Mutations in a minibinder designed against a YgjP-like metallopeptidase domain

The target, a YgjP-like metallopeptidase domain-containing protein from Pseudomonadota, has the sequence: MPHRIKGDSTRLRGVVAKRDGVVIVPGGAEHLPRRLADFLKAEARREIGQRAAAKSAELGRPIAAVTLRDTRTRWGSCNAKGRIAFSWRLILAPEFVLDYVVAHEVAHLAELNHGPRFWKLCAGLTNSDIKTARAWLKRHGGELHAYG

The starting design, an 86-residue minibinder, has the sequence: MLSLKALKIFAKGLDLSNLEERKAIFSLVEIKFINLAYENDPELVEKYIDSSKKRRKEIKKDPKISKEEVKERLEYIFGILEELEQ

This is the structural model for those sequences.
Amino acid sequence: MPHRIKGDSTRLRGVVAKRDGVVIVPGGAEHLPRRLADFLKAEARREIGQRAAAKSAELGRPIAAVTLRDTRTRWGSCNAKGRIAFSWRLILAPEFVLDYVVAHEVAHLAELNHGPRFWKLCAGLTNSDIKTARAWLKRHGGELHAYG
Amino acid sequence: MLSLKALKIFAKGLDLSNLEERKAIFSLVEIKFINLAYENDPELVEKYIDSSKKRRKEIKKDPKISKEEVKERLEYIFGILEELEQ
Repeated sequence: MPHRIKGDSTRLRGVVAKRDGVVIVPGGAEHLPRRLADFLKAEARREIGQRAAAKSAELGRPIAAVTLRDTRTRWGSCNAKGRIAFSWRLILAPEFVLDYVVAHEVAHLAELNHGPRFWKLCAGLTNSDIKTARAWLKRHGGELHAYG
Repeated sequence: MLSLKALKIFAKGLDLSNLEERKAIFSLVEIKFINLAYENDPELVEKYIDSSKKRRKEIKKDPKISKEEVKERLEYIFGILEELEQ
């Protein structure tokens, strides 16, 4: 695997560069070309960021941070401090699925548990059919986690 | 979902004589078709996916197919995607 080589510190160090939410991880690059990964992460940042900001404003709860991750086990997360993370691979899902996942994580700004209040808030934040979006993720989510 | 405008811009920056770059753009195009099937006209999109699947795989793997031919096929596919999004 590429690691440290004299002359090119970015390439040589395996530095994790976090520019505009894009994470570059040495040792994993052989599965997805750098330009493709940068493109997908840029599109995910733009699309997810716009939706998250709009839903946060509608909910009246601020987002502390939005981060893109190369996770293969979760589509999104939100902690008690309002820090939300998404898999950049979410950009590969249909629009109604992407919108649902963003609504799900934004709803956690107001309700951390998946109780009736959470689902009511989530349903108000998306026009997506939640049942259909969840079924899509169950059926196809593994394929998107495996992409690249 | 990936926008068609962004896909076209990304494609313009690719070296279509490079097999990895061909793989990248044709994989994204396939994903775009599948996503449109879930939102628009799944029967029409599935017919296209099935009828062109073998040729798309050949383009991704065969370096003897010229970059000009690959570009022509990609432009044809973008035209179909534009129609599906209208």

The site comprises a helical stretch of the target bearing Arg35, Leu36, Phe39, Leu40 and Glu43, the segment from Ile91 to Phe96, and Trp136, His140 and Tyr147 near the C-terminus. The binder meets it with its N-terminal loop and first two helices. All structures and binding outcomes here are computed, and none has been tested by experiment. Each variant mutates the incumbent, the best binder so far, and is compared with it.

Leu28Asp with Glu39Lys is predicted to weaken binding greatly. In the incumbent, both residues lie in helix 2: Leu28 rests on target Leu36 and Phe39, and Glu39 hydrogen-bonds to the backbone of target Glu95. The variant has no reliable placement. Burying a carboxylate against hydrophobic side chains is probably costly, though either mutation could be responsible.

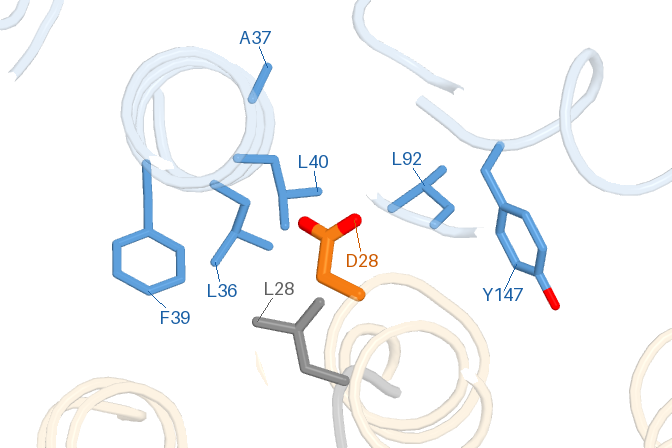
Leu28Asp near target Leu36, Phe39 and Leu40, with the old side chain in gray, the new one in orange and target residues in blue. The close-ups each come from a single predicted structure, whose polar contacts are dashed; only those that persist from model to model count as bonds in the text.

Leu2Gln with Tyr38Leu scores far below the incumbent. Leu2, in the N-terminal loop, nestles among target Phe39, Leu40, Glu43 and Ile91, while Tyr38, in helix 2, lies against target Trp136 and His140 and hydrogen-bonds to the latter. The calculation cannot dock the variant with confidence. Glutamine may be too polar for the first site, and leucine offers the second neither ring nor hydroxyl.

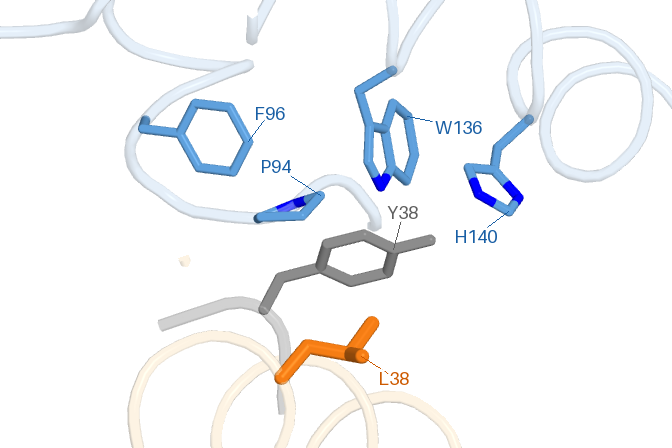
Tyr38Leu, overlaid on the earlier pose, near target Phe96, Trp136 and His140.

Ile34Lys is strongly favored by the calculation and becomes the incumbent. Neither residue at this helix 2 position touches the target consistently. Elsewhere, binder Ala24 moves from target Leu36 to Leu32, which binder Glu21 also reaches, and binder Glu39 meets target Phe96. Lysine may suit an exposed position better than isoleucine, but the contacts do not readily explain so large a gain.

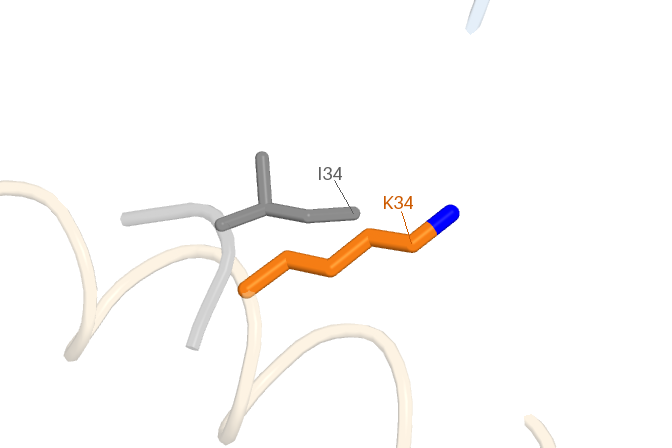
Ile34Lys, with no target residue near enough to be drawn.

For Leu2Ile with Leu28Asp, the predicted effect is strongly negative. In this incumbent, Leu2 also makes a backbone hydrogen bond to target Ile91, and Leu28 also reaches target Tyr147. The variant finds no dependable pose. Its recurrence casts suspicion on Asp28, although the branching of isoleucine might also fit poorly at position 2.

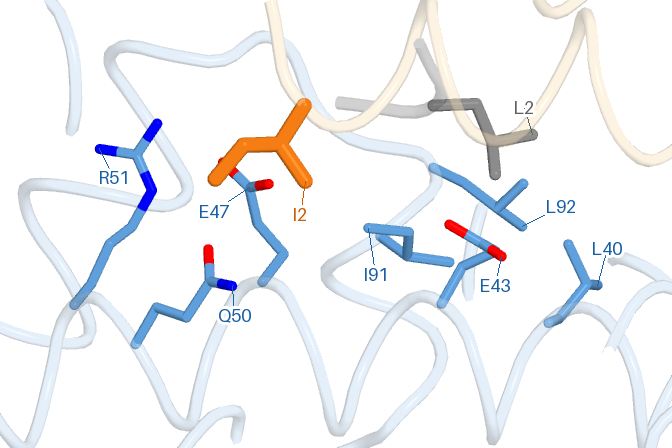
Leu2Ile, overlaid on the earlier pose, near target Leu40, Glu43 and Ile91.

Glu20Asp with Asn35Leu is heavily disfavored. In helix 2, Glu20 only grazes target Leu32, and Asp20 has no persistent contact. Leu35 lies against target Leu92, Ala93 and Pro94 but cannot keep the hydrogen bond from Asn35 to the Leu92 backbone. Binder Leu2 also loses target Leu40, Glu43 and Ile91, although binder Met1 gains a backbone hydrogen bond to target Glu47. The asparagine may help hold the binder in register.

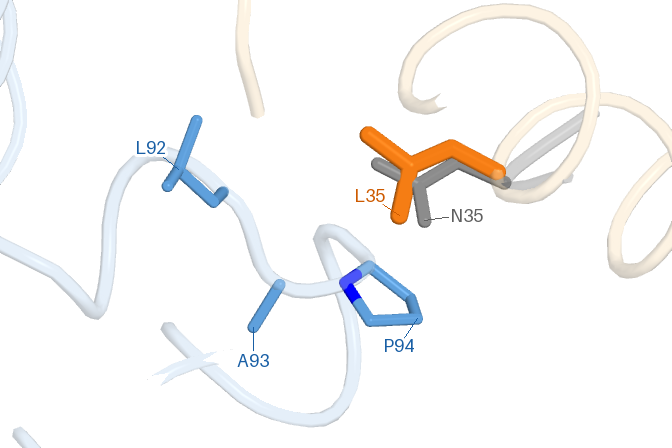
Asn35Leu, with the old binder overlaid on the new pose, beside target Leu92, Ala93 and Pro94.

Lys34Glu with Tyr38Phe scores below the incumbent. Position 34 remains out of contact, while Phe38 retains neither the hydrogen bond to target His140 nor the packing on target Trp136 and His140. The hydroxyl may hold the ring in place, though the charge reversal at position 34 could also contribute.

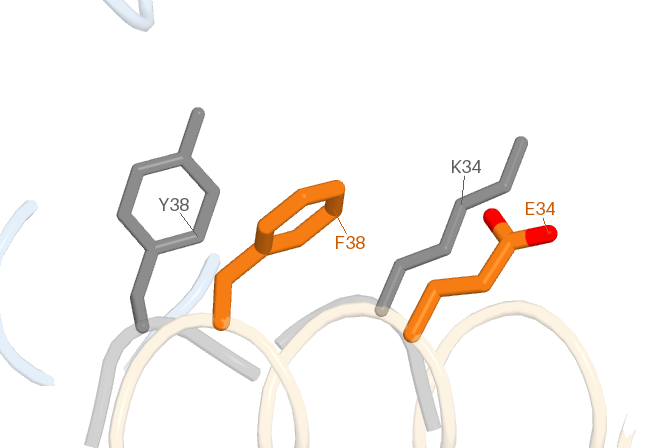
Tyr38Phe and Lys34Glu, with the old binder overlaid on the new pose and no target residue near enough to be drawn.

Ala6Glu with Lys12Arg, both in helix 1, leaves predicted binding about the same. Glu6 touches target Phe39 and Glu43 as alanine does, despite the like charge of Glu43, and neither residue at position 12 engages the target. Binder Glu21 and Ala24 shift from target Leu32 to Pro33, and binder Ser27 loses its hydrogen bond to target Tyr147. These changes appear tolerable, but the incumbent stays.

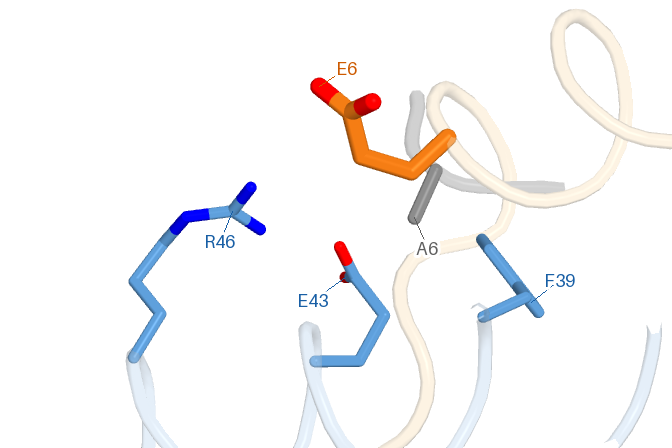
Ala6Glu beside target Phe39, Glu43 and Arg46.

Ala6Met with Tyr38Trp is predicted to weaken binding. Met6 keeps the contacts with target Phe39 and Glu43. Trp38 still lies against target Trp136 and His140, but without the hydrogen bond. The surrounding shifts match those of the preceding variant, so the missing hydroxyl is a plausible cause, although added bulk at either position may matter.

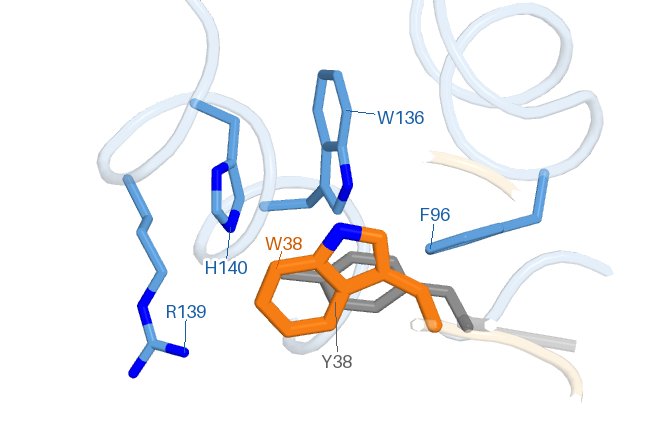
Tyr38Trp among target Phe96, Trp136, Arg139 and His140.

Lys61Gln with Arg73Phe is predicted to strengthen binding, and both mutations are carried forward. The positions, in helices 3 and 4 respectively, have no regular target contact before or after. Binder Tyr38 gains a hydrogen bond to target Trp136, while binder Glu39 lets go of target Glu95 and Phe96. The benefit is presumably indirect and cannot be assigned to either mutation.

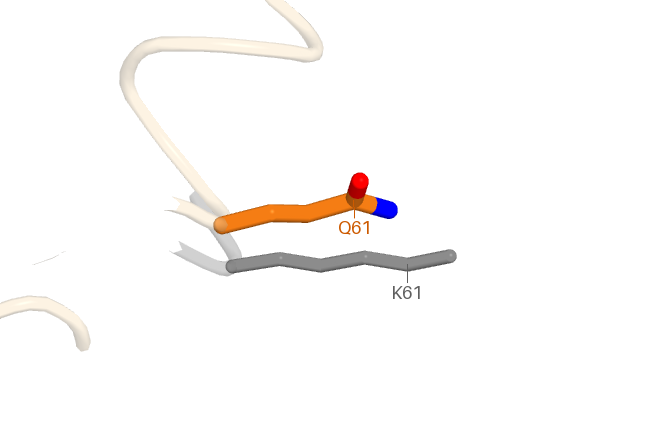
Lys61Gln, with no target residue within drawing range.

Phe10Ile with Leu28Ile has a large negative predicted effect. Ile10, in helix 1, still touches target Leu36 and Phe39, but position 28 trades target Phe39 and Tyr147 for Leu40, keeping Leu36. The binder shifts, and its Leu2 loses target Phe39 and Ile91. Since both replacements are hydrophobic, this surface seems to discriminate by shape as well.

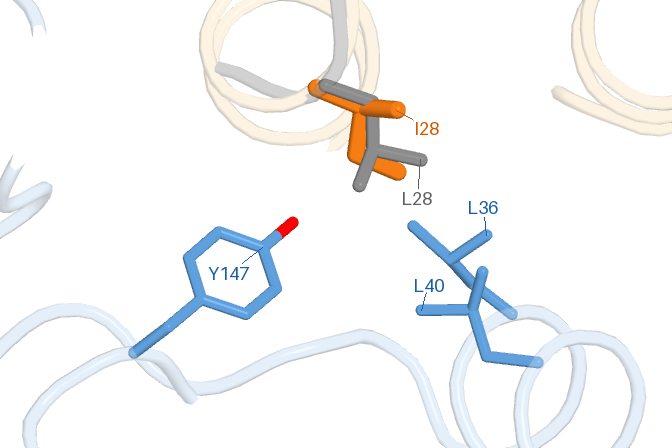
Leu28Ile, with the old binder overlaid on the new pose, near target Leu36, Leu40 and Tyr147.

The calculation disfavors Glu21Tyr with Asn35Phe. Tyr21, in helix 2, leans on target Pro33 and Arg35 but forfeits the salt bridge with Arg35. Phe35 spreads across target Leu92, Pro94, Trp136, His140 and Leu144 without the hydrogen bond to the Leu92 backbone, and binder Leu28 loses target Phe39. Broader packing apparently does not compensate for what is lost.

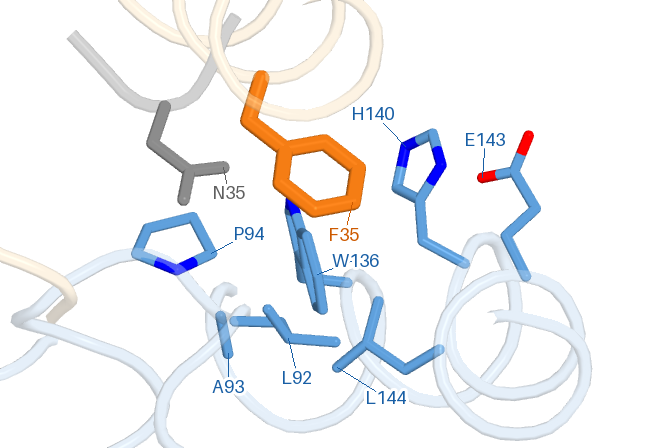
Asn35Phe among target Leu92, Pro94, Trp136, His140 and Leu144.

Ser27Phe scores below the incumbent. The serine, in helix 2, hydrogen-bonds to target Tyr147, whereas the ring lies against target Leu36, Leu92 and Tyr147. Binder Leu2 loses its backbone bond to target Ile91, and binder Glu21 and Ala24 leave target Leu32. The serine's hydrogen bond was lost earlier without net penalty, so crowding seems the likelier explanation.

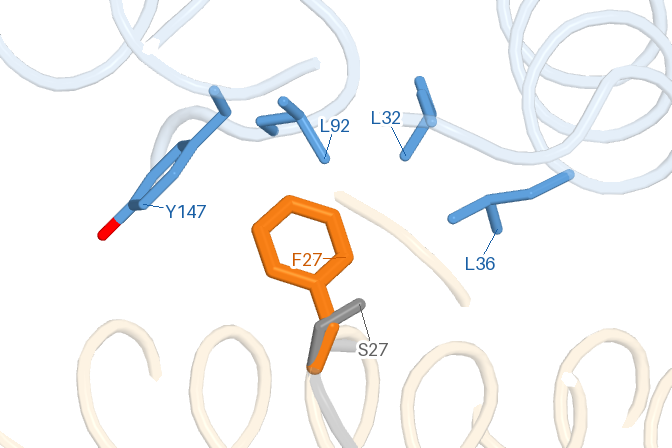
Ser27Phe, with the old binder overlaid on the new pose, near target Leu36, Leu92 and Tyr147.

With Leu2Arg and Lys12Arg, the predicted effect is sharply negative. Arg2 abandons the hydrophobic site for target Glu47, Pro94 and Glu95, and hydrogen-bonds to the backbone of target Ala93. The pose moves, parting binder Met1 from target Pro94 and Glu95, and binder Ala6 from target Phe39. Arg12 again makes no lasting contact and appeared in a neutral variant, which points to Arg2 as the cause.

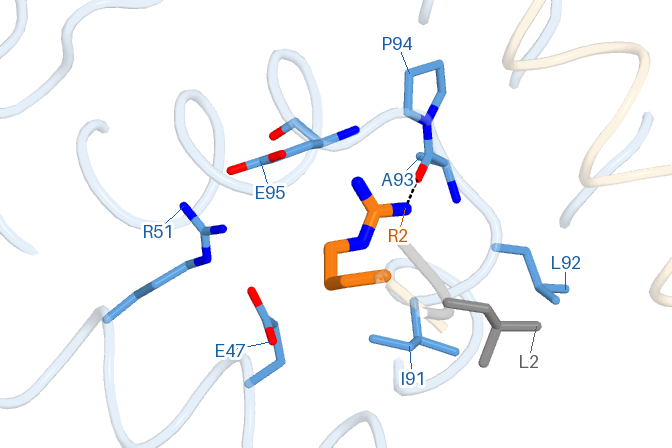
Leu2Arg near target Glu47, Ala93, Pro94 and Glu95.

Ala24Gln with Lys57Glu scores above the incumbent and replaces it. In helix 2, Ala24 touches target Leu32, while the longer glutamine reaches target Pro33 and Leu36. Position 57, in helix 3, stays clear of the target. Target Arg35 gives up its bonds to binder Gly13 and Glu21 for packing and a backbone hydrogen bond with binder Phe10, and binder Glu39 regains the target Glu95 backbone. Gln24 may better cover the rim of the hydrophobic patch, but its effect is not separated from that of Glu57.

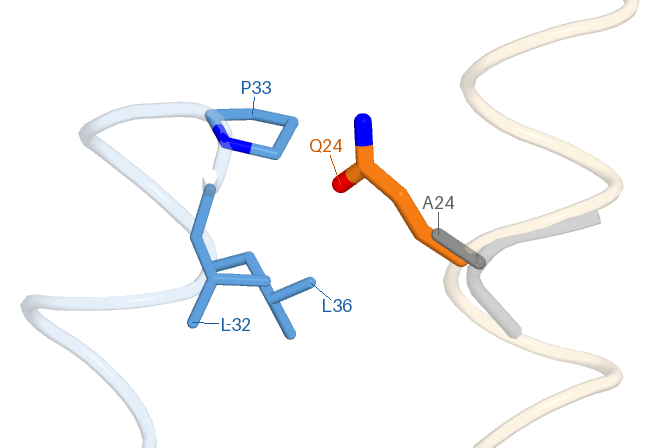
Ala24Gln beside target Leu32, Pro33 and Leu36.

Ala6Met with Leu28Lys is predicted to weaken binding severely. Ala6 and Leu28 both touch target Phe39 in the incumbent, and the variant cannot be placed reliably. Met6 was compatible with a docked pose earlier, so the charge facing target Leu36 and Phe39 is the likelier problem.

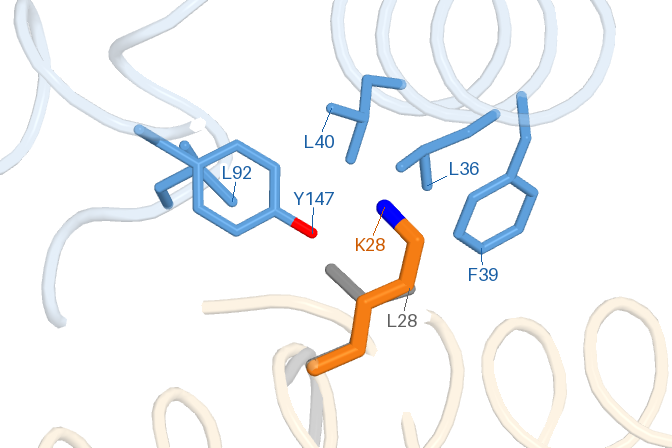
Leu28Lys, overlaid on the earlier pose, near target Leu36, Phe39 and Leu40.

Met1Gly with Gly13Glu makes little predicted difference and is not kept. Gly1 exchanges the methionine's packing on target Pro94 and Glu95 for backbone hydrogen bonds to target Ile91 and Ala93. Position 13, in helix 1, only brushes target Arg35 either way, and that arginine regains its salt bridge with binder Glu21 while losing its hydrogen bond to binder Phe10. These exchanges may roughly cancel.

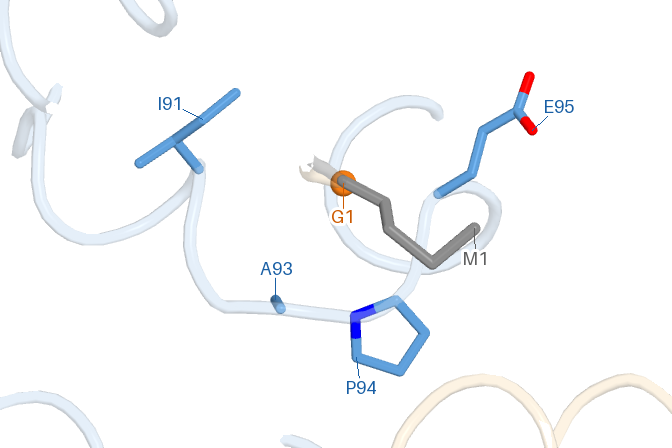
Met1Gly beside target Ile91, Ala93, Pro94 and Glu95.

Ala6Val with Glu39Lys is strongly disfavored by the calculation. Val6 still touches target Phe39 and Glu43. Glu39 hydrogen-bonds to the backbone of target Glu95 and Phe96, and Lys39 makes no sustained contact, although its charge might seem to suit Glu95. The backbone bonds from binder Leu2 to target Ile91 and from binder Phe10 to target Arg35 also disappear. Lysine cannot accept hydrogen bonds as a carboxylate does, but valine, a poor helix former, may share the blame.

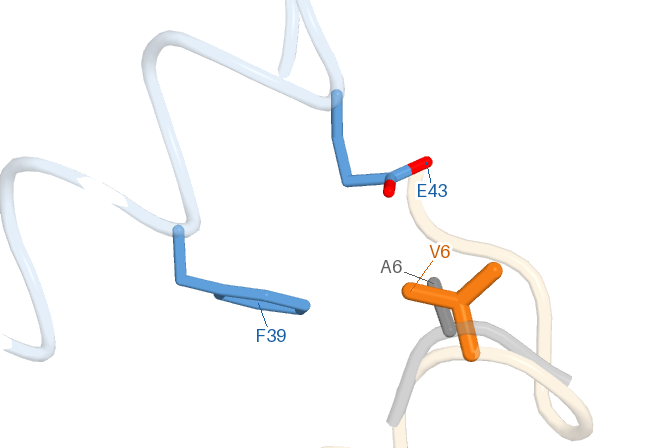
Ala6Val against target Phe39 and Glu43.

Met1Phe with Asn35Met scores far below the incumbent. Phe1 lies against target Glu47 and Glu95 and makes the same backbone bonds as Gly1. Met35 touches only target Leu92, losing both target Pro94 and the hydrogen bond to the Leu92 backbone. That bond is missing in every replacement of Asn35, which suggests it matters, though a cost from Phe1 is not excluded.

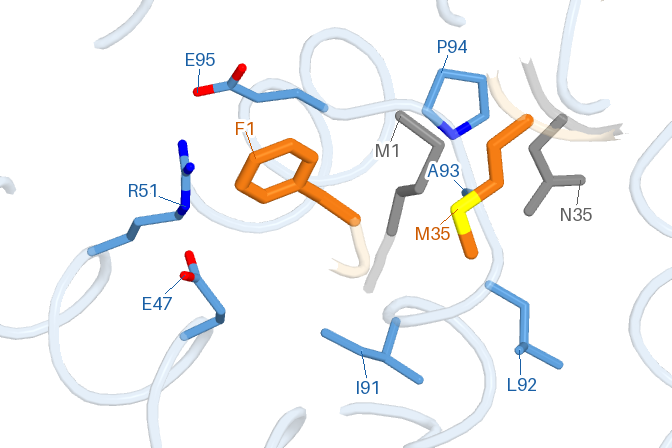
Met1Phe and Asn35Met, with the old binder overlaid on the new pose, near target Glu47 and Ile91 to Glu95.

The best design carries Ala24Gln, Ile34Lys, Lys57Glu, Lys61Gln and Arg73Phe. It scores far above the starting design, its interface is predicted with confidence, and its sequence is: MLSLKALKIFAKGLDLSNLEERKQIFSLVEIKFKNLAYENDPELVEKYIDSSKKRREEIKQDPKISKEEVKEFLEYIFGILEELEQ

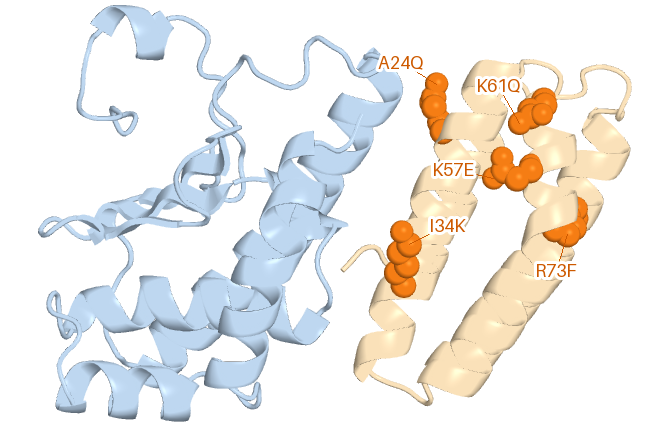
The final complex, with the target in pale blue, the binder in pale orange and side chains that differ from the start as orange spheres.

For this target, the predictions favor hydrophobic side chains of matching shape around target Leu36, Phe39, Leu40, Ile91 and Leu92, supplied by binder Leu2, Leu7, Phe10, Leu28 and Ile31. Around these, they favor well-placed polar groups on the binder: Asn35 for the target Leu92 backbone, Tyr38 for target Trp136 and His140, Glu39 for the target Glu95 and Phe96 backbone, and the small Ser27 beside target Tyr147. The best design also has glutamine at position 24, against target Pro33 and Leu36. Binder positions 1, 6, 12 and 13 accept some change, and most retained mutations lie outside direct contact, notably lysine in place of isoleucine at position 34.

The predictions argue against polar or charged residues at binder positions 2 and 28, isoleucine at 10 and 28 together, a bulky ring at 27, hydrophobic replacements at 35, loss of the hydroxyl at 38 and lysine at 39. Most of these preferences are inferred from paired mutations, and only Ile34Lys and Ser27Phe are assessed alone.